# Mutations in a minibinder against a DUF4440 domain-containing protein

The target was a DUF4440 domain-containing protein from Sphingomonadales.

Target sequence: MDAALAGFTEAMDRCWLEQRFGDLAAYLAEDVVMVAPGGSQRISGLDAAIESYRAFMRRSEIRAFRAFDHIVTERGPAAVIEYGWHMAWADGDGEHEANGREILALARRDAGWRVIWRMQLTA

Starting binder sequence: SIIEDLERFFRENPDFRGLADELEERPEEYKKRYRELMKEATEEVLDEVEEEGGNSLESFKDKLIKKESESRKKFVEEVVEDLREERRRR

Computed backbone of the complex, before any changes:
Amino acid sequence: MDAALAGFTEAMDRCWLEQRFGDLAAYLAEDVVMVAPGGSQRISGLDAAIESYRAFMRRSEIRAFRAFDHIVTERGPAAVIEYGWHMAWADGDGEHEANGREILALARRDAGWRVIWRMQLTA
Amino acid sequence: SIIEDLERFFRENPDFRGLADELEERPEEYKKRYRELMKEATEEVLDEVEEEGGNSLESFKDKLIKKESESRKKFVEEVVEDLREERRRR
């Protein structure tokens, strides 16, 4: 496994958790597609992807977040990372807690790996 | 979730209205099947990209988008058939 993939998600998650949204550009492709839970909505493009993280953090207070059970499958310049996550947060509607899984598809670019496609599987 | 979306679809559509309650009785079984189907789908796309070589990375995202859509449709069809078969046996 390419060493750059081992911790990729942890580094990316630190960006949005610490509200360093511009730093997400080092992890997301300019043409990234993100599929919302349930699959009915898609977000396309780096700016829209970053804004989705920013909007969520603007309306939410994170109580806890952890990611676990990462499975990395690498095939040359393409890779998939699947992992489980748990998050607790509060917003205008009260307290929330969820578990789920996330699938990231990554492509190796000149400056490193970039997420080109993301799908969340909310429990 | 996919299950919540499917339950809403069933309740809103007269042809499927009776299936929503049956789906609610076993949501975790169908969630697991969906996760496994999606895992298999993404692995198939990854293998296809590797076998194609060359410019295969340019199609990687498009294949994922298409495969996810196809797999979702297949999952819904399988759930409907499963629940309808259960009803016929009663």

All structures and outcomes below were predicted computationally, and none was tested experimentally.

## Arg35→Gln + Phe60→His + Lys61→Ser

This triple mutation gave weaker predicted binding than the starting design, the initial baseline. The binder adopted a different pose, with residue 35 against the target's Ile71 instead of Arg101. On binder helix 4, His60 lost the phenylalanine's packing against target Ala78, Ala105 and Ile116, while Ser61 met target Trp117 and lost the lysine's bonds to target Asp31. Either loss could have contributed.

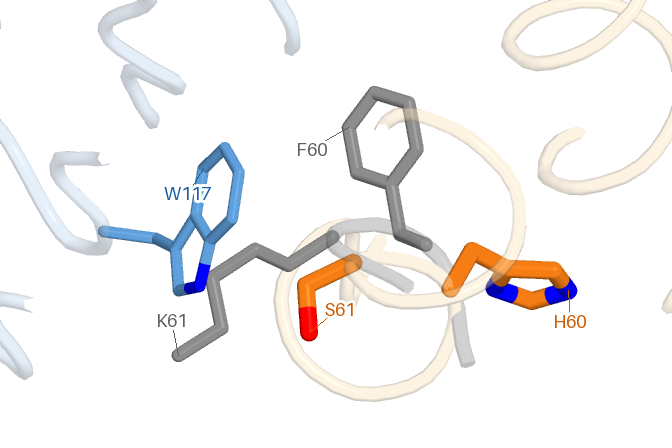
Lys61→Ser and Phe60→His near target Trp117, with the old binder laid onto the new pose, old side chains in gray, new ones in orange and the target in blue. In every panel, a dashed line is a polar contact in that particular model; the text follows the consensus of the predictions, so the two can differ.

## Tyr34→Leu + Lys61→Ser + Ile65→Ala

Together these mutations caused a large predicted loss. The original side chains had covered the target's Met119, Leu121, Val33 and Ile116, and the lysine had formed a salt bridge with target Asp31. All the replacements were smaller, but the variant could not be placed reliably, so the cause remained unresolved.

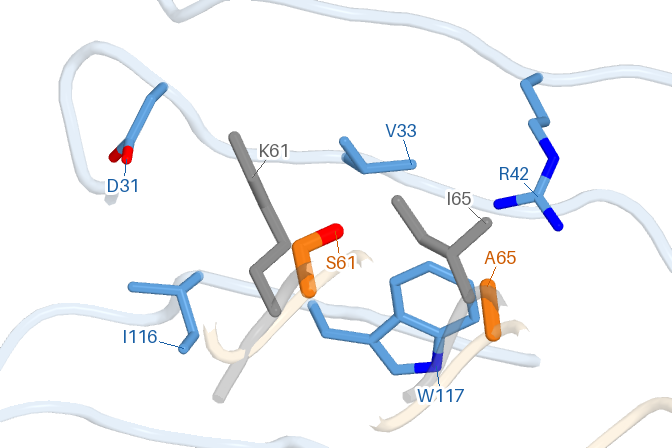
Lys61→Ser and Ile65→Ala with target Asp31, Val33, Arg42, Ile116 and Trp117.

## Phe60→Met

Phe60→Met alone was inferior to the baseline by the score. The binder's phenylalanine had spanned Ala78, Ala105 and Ile116 on the target's strands, whereas methionine reached only Ala78. A broad, rigid ring probably covered this nonpolar patch better than a flexible chain.

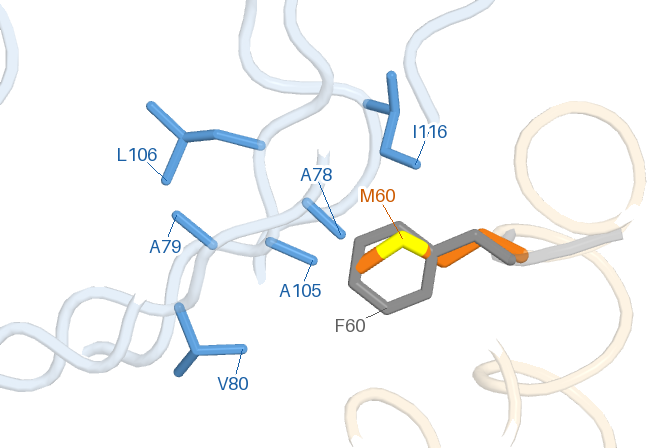
Phe60→Met among target residues including Ala78, Ala105 and Ile116.

## Tyr34→His

Predicted binding was stronger with Tyr34→His, on binder helix 3, and this variant became the baseline. Tyrosine had rested on the target's Met119 and Leu121, which histidine only grazed, but binder Met38 now reached Leu121. The smaller ring may have let this neighbor settle against the target.

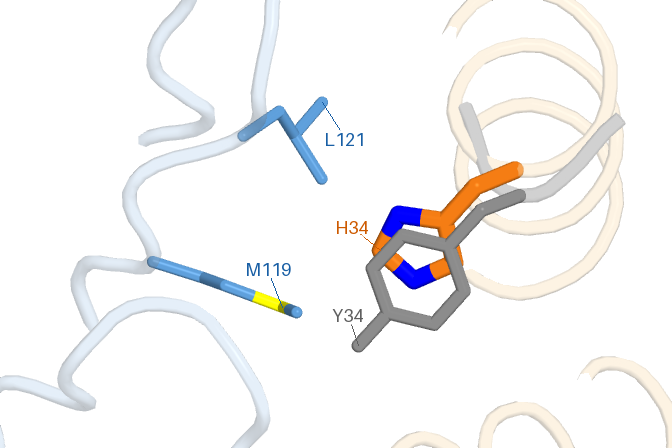
Tyr34→His beside target Met119 and Leu121.

## Ser1→Met + Asp47→Arg

The pair produced a predicted loss. At the binder's N-terminus, residue 1 left target Thr122, and binder Ile2 came away from target Gly38. On helix 3, Arg47 made no lasting contact where aspartate had formed a salt bridge with target Arg75. The charge reversal was a plausible cause, though it was not tested alone.

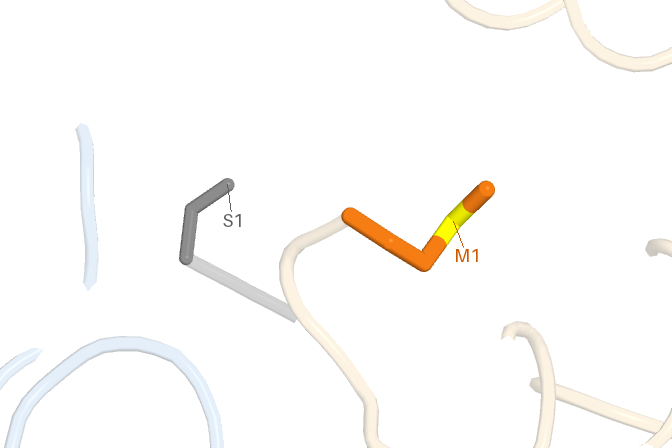
Ser1→Met, with the old binder laid onto the new pose and no target residue near enough to draw.

## Ile2→Arg

Ile2→Arg, in binder helix 1, made predicted binding much weaker. Isoleucine had packed against Gly38 in a target loop, while arginine only brushed that region. Binder Thr42 also lost its packing against target Ile103 and Trp117, suggesting that the long, charged side chain disturbed the fit beyond its own site.

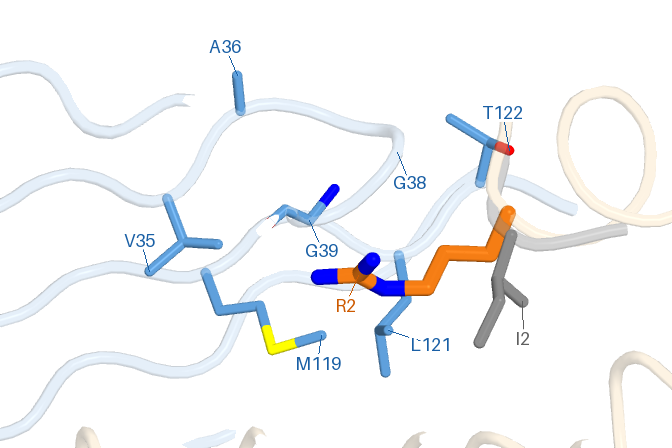
Ile2→Arg with target residues including Val35, Gly38, Gly39, Met119 and Thr122.

## Glu50→His + Gly54→Pro + Ile65→Asn

This variant was superior by the score, and all three mutations entered the baseline. On binder helix 4, Ile65 had only skimmed the target's Val33, Arg42 and Trp117, whereas Asn65 hydrogen-bonded to the latter two. Binder His50 stayed against target Arg75 without the former salt bridge, and residue 54 made no stable contact before or after. The amide's new bonds offered a likely explanation, but their effect was not isolated.

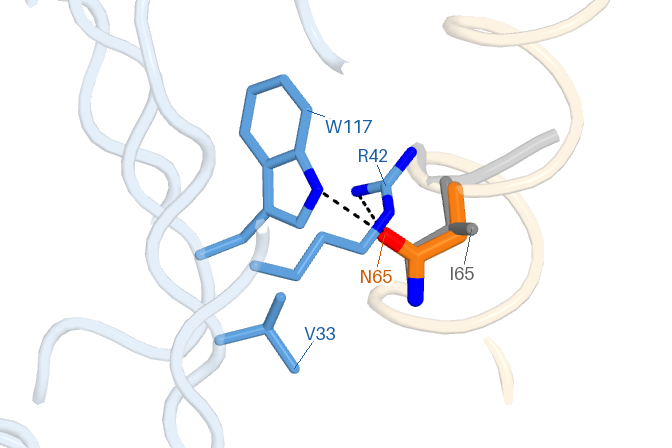
Ile65→Asn with target Val33, Arg42 and Trp117.

## Leu46→Gly + Glu68→Arg

A large predicted loss followed this double mutation, and no reliable pose emerged. Binder Leu46 had lain across target Thr73, Arg75, Ala78, Ala79 and Val80, while binder Glu68 had paired with target Arg42. Glycine removed a nonpolar side chain and may have loosened helix 3, and the new arginine could have repelled Arg42. The two effects could not be separated.

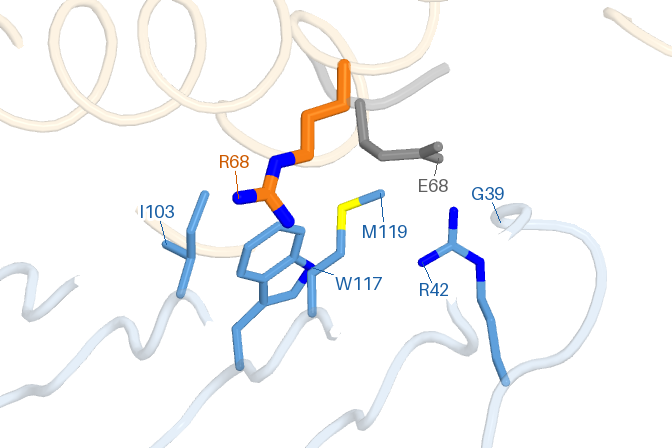
Glu68→Arg, with the variant laid onto the earlier design's pose, near target Arg42, Trp117 and Met119.

## Leu23→Gln + Leu57→Val + Phe60→Met

By the score, this combination was inferior to the baseline. Binder residue 23 lay outside the interface, and Val57 kept leucine's contacts with target Pro77 and Ala107. Binder Met60 missed target Ala105, and helix 3 lost some packing against target Leu121 and Ile103. The result agreed with that of Phe60→Met alone, although the other mutations may have contributed.

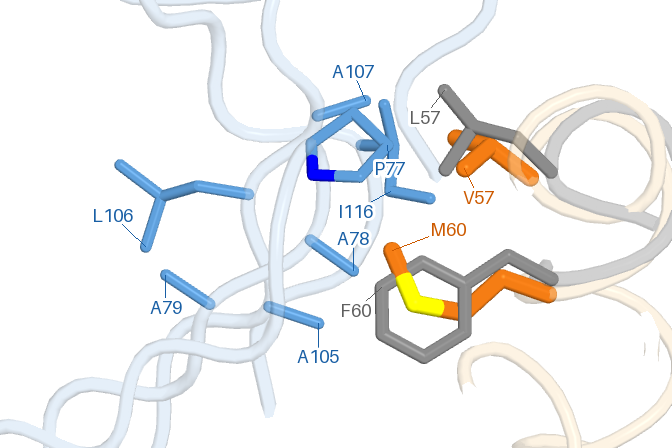
Phe60→Met and Leu57→Val near target Pro77, Ala78, Ala105, Ala107 and Ile116.

## Asn55→Gly + Lys61→Arg

Predicted binding was essentially unchanged by this pair, and the baseline was retained. Binder residue 55 had no persistent target contact in either form. Arg61 preserved the lysine's salt bridge and backbone hydrogen bond to target Asp31, along with packing against target Val33, so either long, positive side chain appeared to serve.

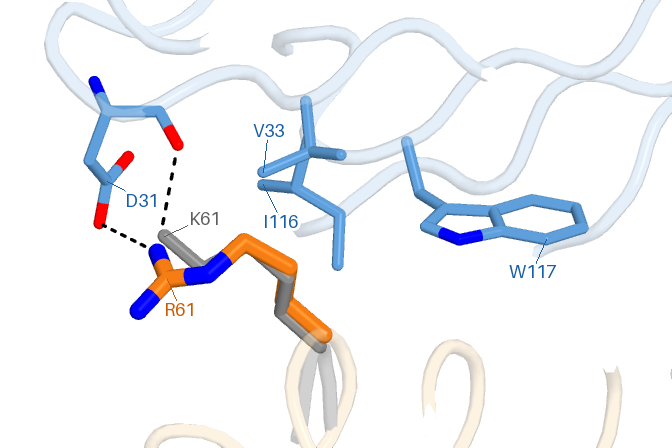
Lys61→Arg with target Asp31, Val33, Ile116 and Trp117.

## Glu43→Arg + Ser69→Glu

These two mutations brought a predicted gain and were carried forward in a new baseline. Their own contacts did not explain it: binder Arg43 only grazed target Ile71 and Thr73, much as glutamate had grazed Thr73, and residue 69 still had no steady partner on the target. Elsewhere, binder Lys31 gained packing against target Ala123, and binder Arg35 no longer held its charge close to target Arg101. The benefit may have been indirect.

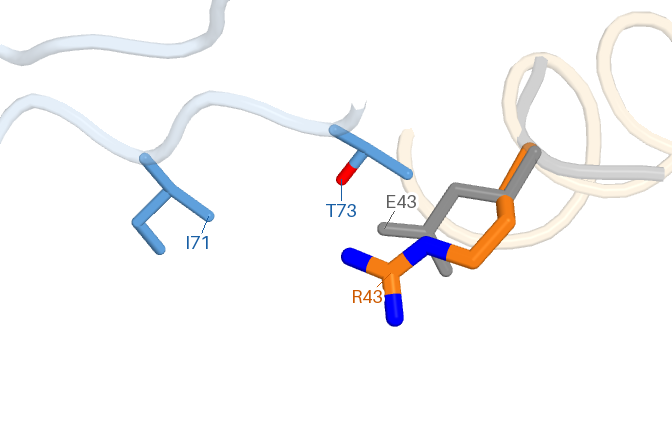
Glu43→Arg beside target Ile71 and Thr73.

## Leu57→Val

Leu57→Val alone scored about level with the baseline and was not kept. The shorter side chain held on to target Pro77 but lost Ala78 and Ala107, while binder Lys61 gained contact with target Ile116. Leucine's extra reach seemed either dispensable or offset by that adjustment.

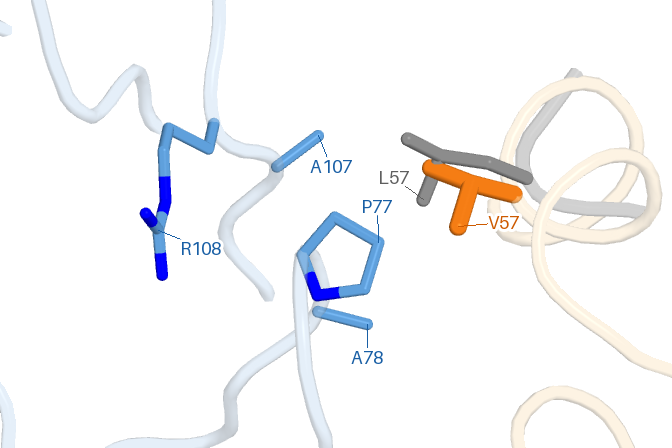
Leu57→Val with target Pro77, Ala78, Ala107 and Arg108.

## Lys39→Gln + Glu68→Gln + Arg72→His

Replacing these three charged residues made no appreciable difference to predicted binding, and the baseline stood. Binder Gln39 added a hydrogen bond to target Glu82, which also formed a salt bridge with binder Arg43. Gln68 lost the salt bridge to target Arg42 but stayed against Trp117 and Met119. His72 lay against target Pro37 and Gly38 without arginine's backbone hydrogen bond. Gains and losses may have cancelled.

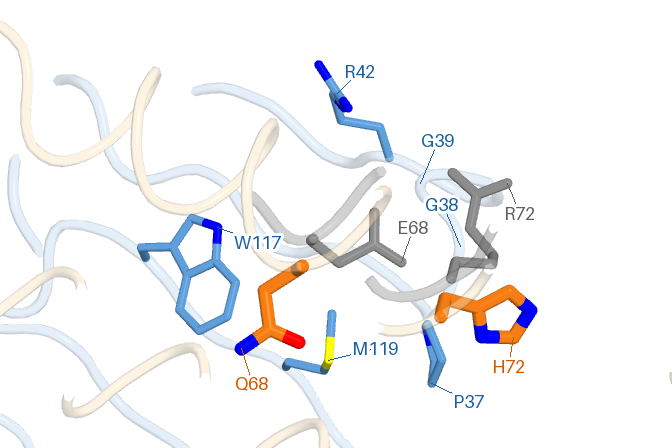
Glu68→Gln and Arg72→His near target Pro37, Gly38, Arg42, Trp117 and Met119.

## Asp5→Leu + Thr42→Ala + Arg43→Gln

This variant was comparable to the baseline by the score and was not adopted. Binder residue 5 remained at the fringe of the interface. Ala42 gave up threonine's packing against target Ile103 and Trp117, while Gln43 gained a hydrogen bond to target Thr73, possibly in compensation.

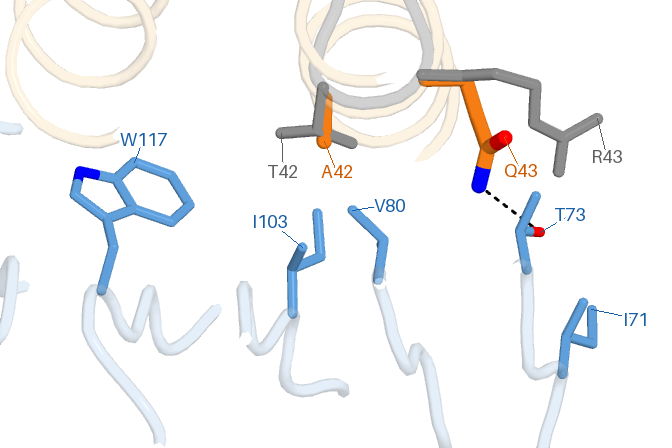
Thr42→Ala and Arg43→Gln with target Ile71, Thr73, Val80, Ile103 and Trp117.

## Ser1→Tyr + Asp5→Glu + Phe60→Tyr

Predicted binding was far weaker with these mutations. Binder Tyr60 kept the ring's contacts and added hydrogen bonds to the target backbone at Ala79 and Leu106, yet binder Leu57 lost target Ala78 and Ala107. Binder Tyr1 lay on target Gly38, Gly39 and Met119 instead of Thr122, and binder Ile2 lost Gly38. Glu5 made no lasting contact. Either tyrosine may have displaced its neighbor, outweighing the added interactions.

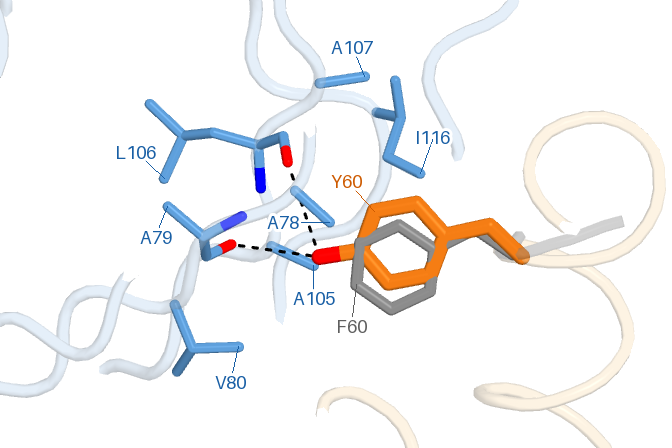
Phe60→Tyr among target residues including Ala78, Ala79, Ala105, Leu106 and Ile116.

## Arg84→Lys

Arg84→Lys gave neither a predicted gain nor a loss, leaving the baseline in place. Neither side chain engaged the target from this position late in binder helix 4, and the positive charge was conserved.

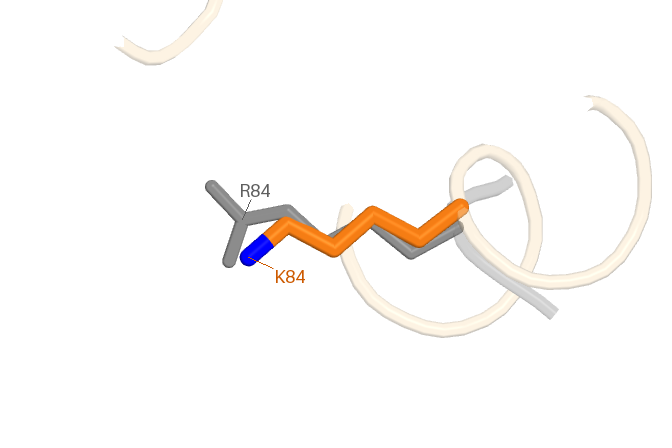
Arg84→Lys, with no target residue close enough to show.

## Lys61→Tyr

Lys61→Tyr was markedly inferior by the score. Tyrosine packed against the target's Val33 and Trp117 but made neither the salt bridge nor the backbone hydrogen bond to Asp31, and binder Arg72 lost its packing against target Gly39. Since arginine had been tolerated and both serine variants had fared worse, a positive group reaching Asp31 appeared important.

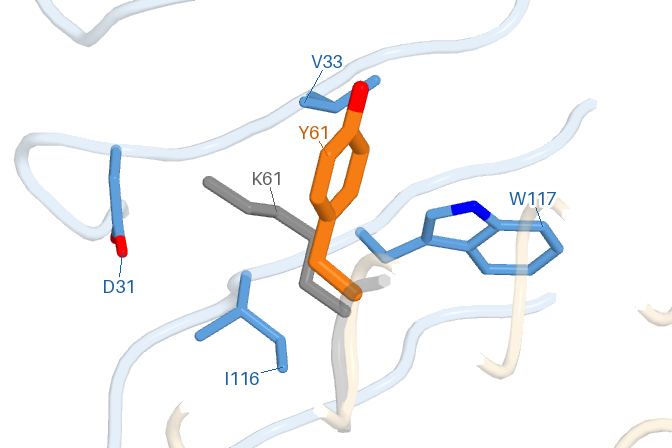
Lys61→Tyr with target Asp31, Val33, Ile116 and Trp117.

## Glu68→Gln

On its own, Glu68→Gln left predicted binding about the same and was not retained. Glutamine still lay against target Trp117 and Met119, and it replaced the salt bridge with hydrogen bonds to target Arg42 and the Gly39 backbone. Shape and polarity therefore seemed sufficient here without a negative charge.

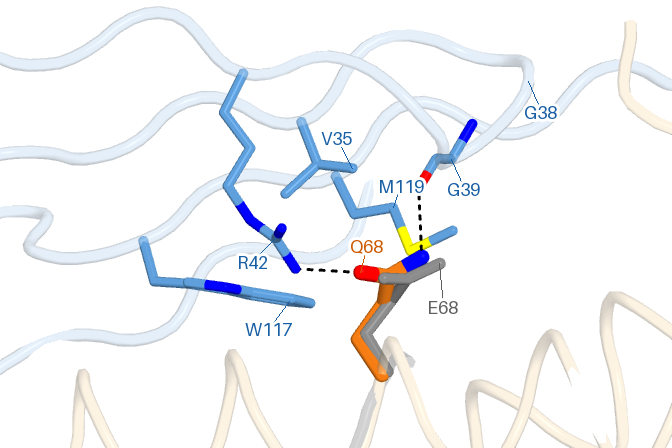
Glu68→Gln near target Gly39, Arg42, Trp117 and Met119.

## Glu28→Thr + Leu46→Met + Arg72→Gln

The three mutations together caused a large predicted loss. Binder Met46 kept most of leucine's contacts but missed target Ala78. Gln72 lost the hydrogen bond to the target's Gly38 backbone and the packing against Gly39, while Thr28 gave up only a marginal contact with target Ala123. A poorer fit at position 46 or 72 was plausible, but neither was tested alone.

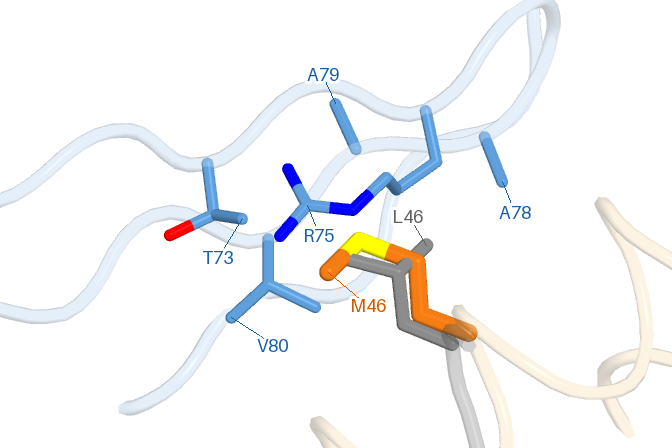
Leu46→Met with target Thr73, Arg75, Ala78, Ala79 and Val80.

## Final design and predicted preferences

The best design carried Tyr34→His + Glu43→Arg + Glu50→His + Gly54→Pro + Ile65→Asn + Ser69→Glu, and its predicted binding was much stronger than that of the starting design.

Final binder sequence: SIIEDLERFFRENPDFRGLADELEERPEEYKKRHRELMKEATREVLDEVHEEGPNSLESFKDKLNKKEEESRKKFVEEVVEDLREERRRR

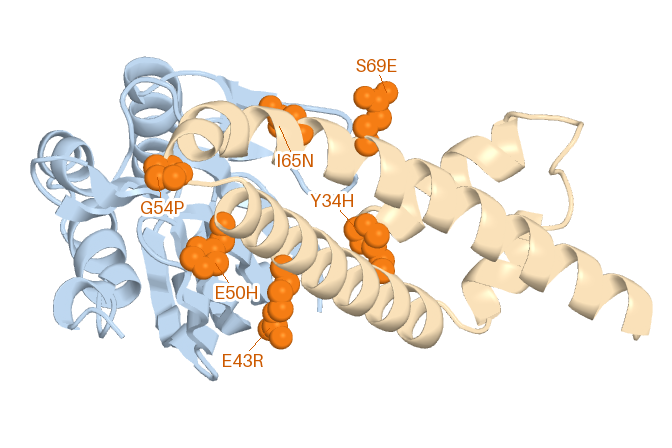
The final complex, with the target in pale blue, the binder in pale orange and side chains that differ from the start as orange spheres.

The predictions favored a binder whose helices 3 and 4 laid nonpolar side chains across the target's strands. Binder Leu46 covered the target stretch from Thr73 to Val80, Phe60 covered target Ala78, Ala105 and Ile116, Met38 met target Met119 and Leu121, and Leu64 met target Trp117. Binder position 57 accepted leucine or valine, and position 34 did better with histidine than tyrosine.

Around this core, the favored designs matched the target's polar groups. They had lysine or arginine at 61 for target Asp31, glutamate or glutamine at 68 for target Arg42, and, on evidence from combined mutations only, asparagine at 65 for target Arg42 and Trp117 and aspartate at 47 for target Arg75.

Single mutations argued against arginine at binder position 2, methionine at 60 and tyrosine at 61. With less certainty, the predictions also disfavored replacing Leu46, putting a polar ring at 60, or placing a positive charge at 47 or 68, opposite the target's arginines.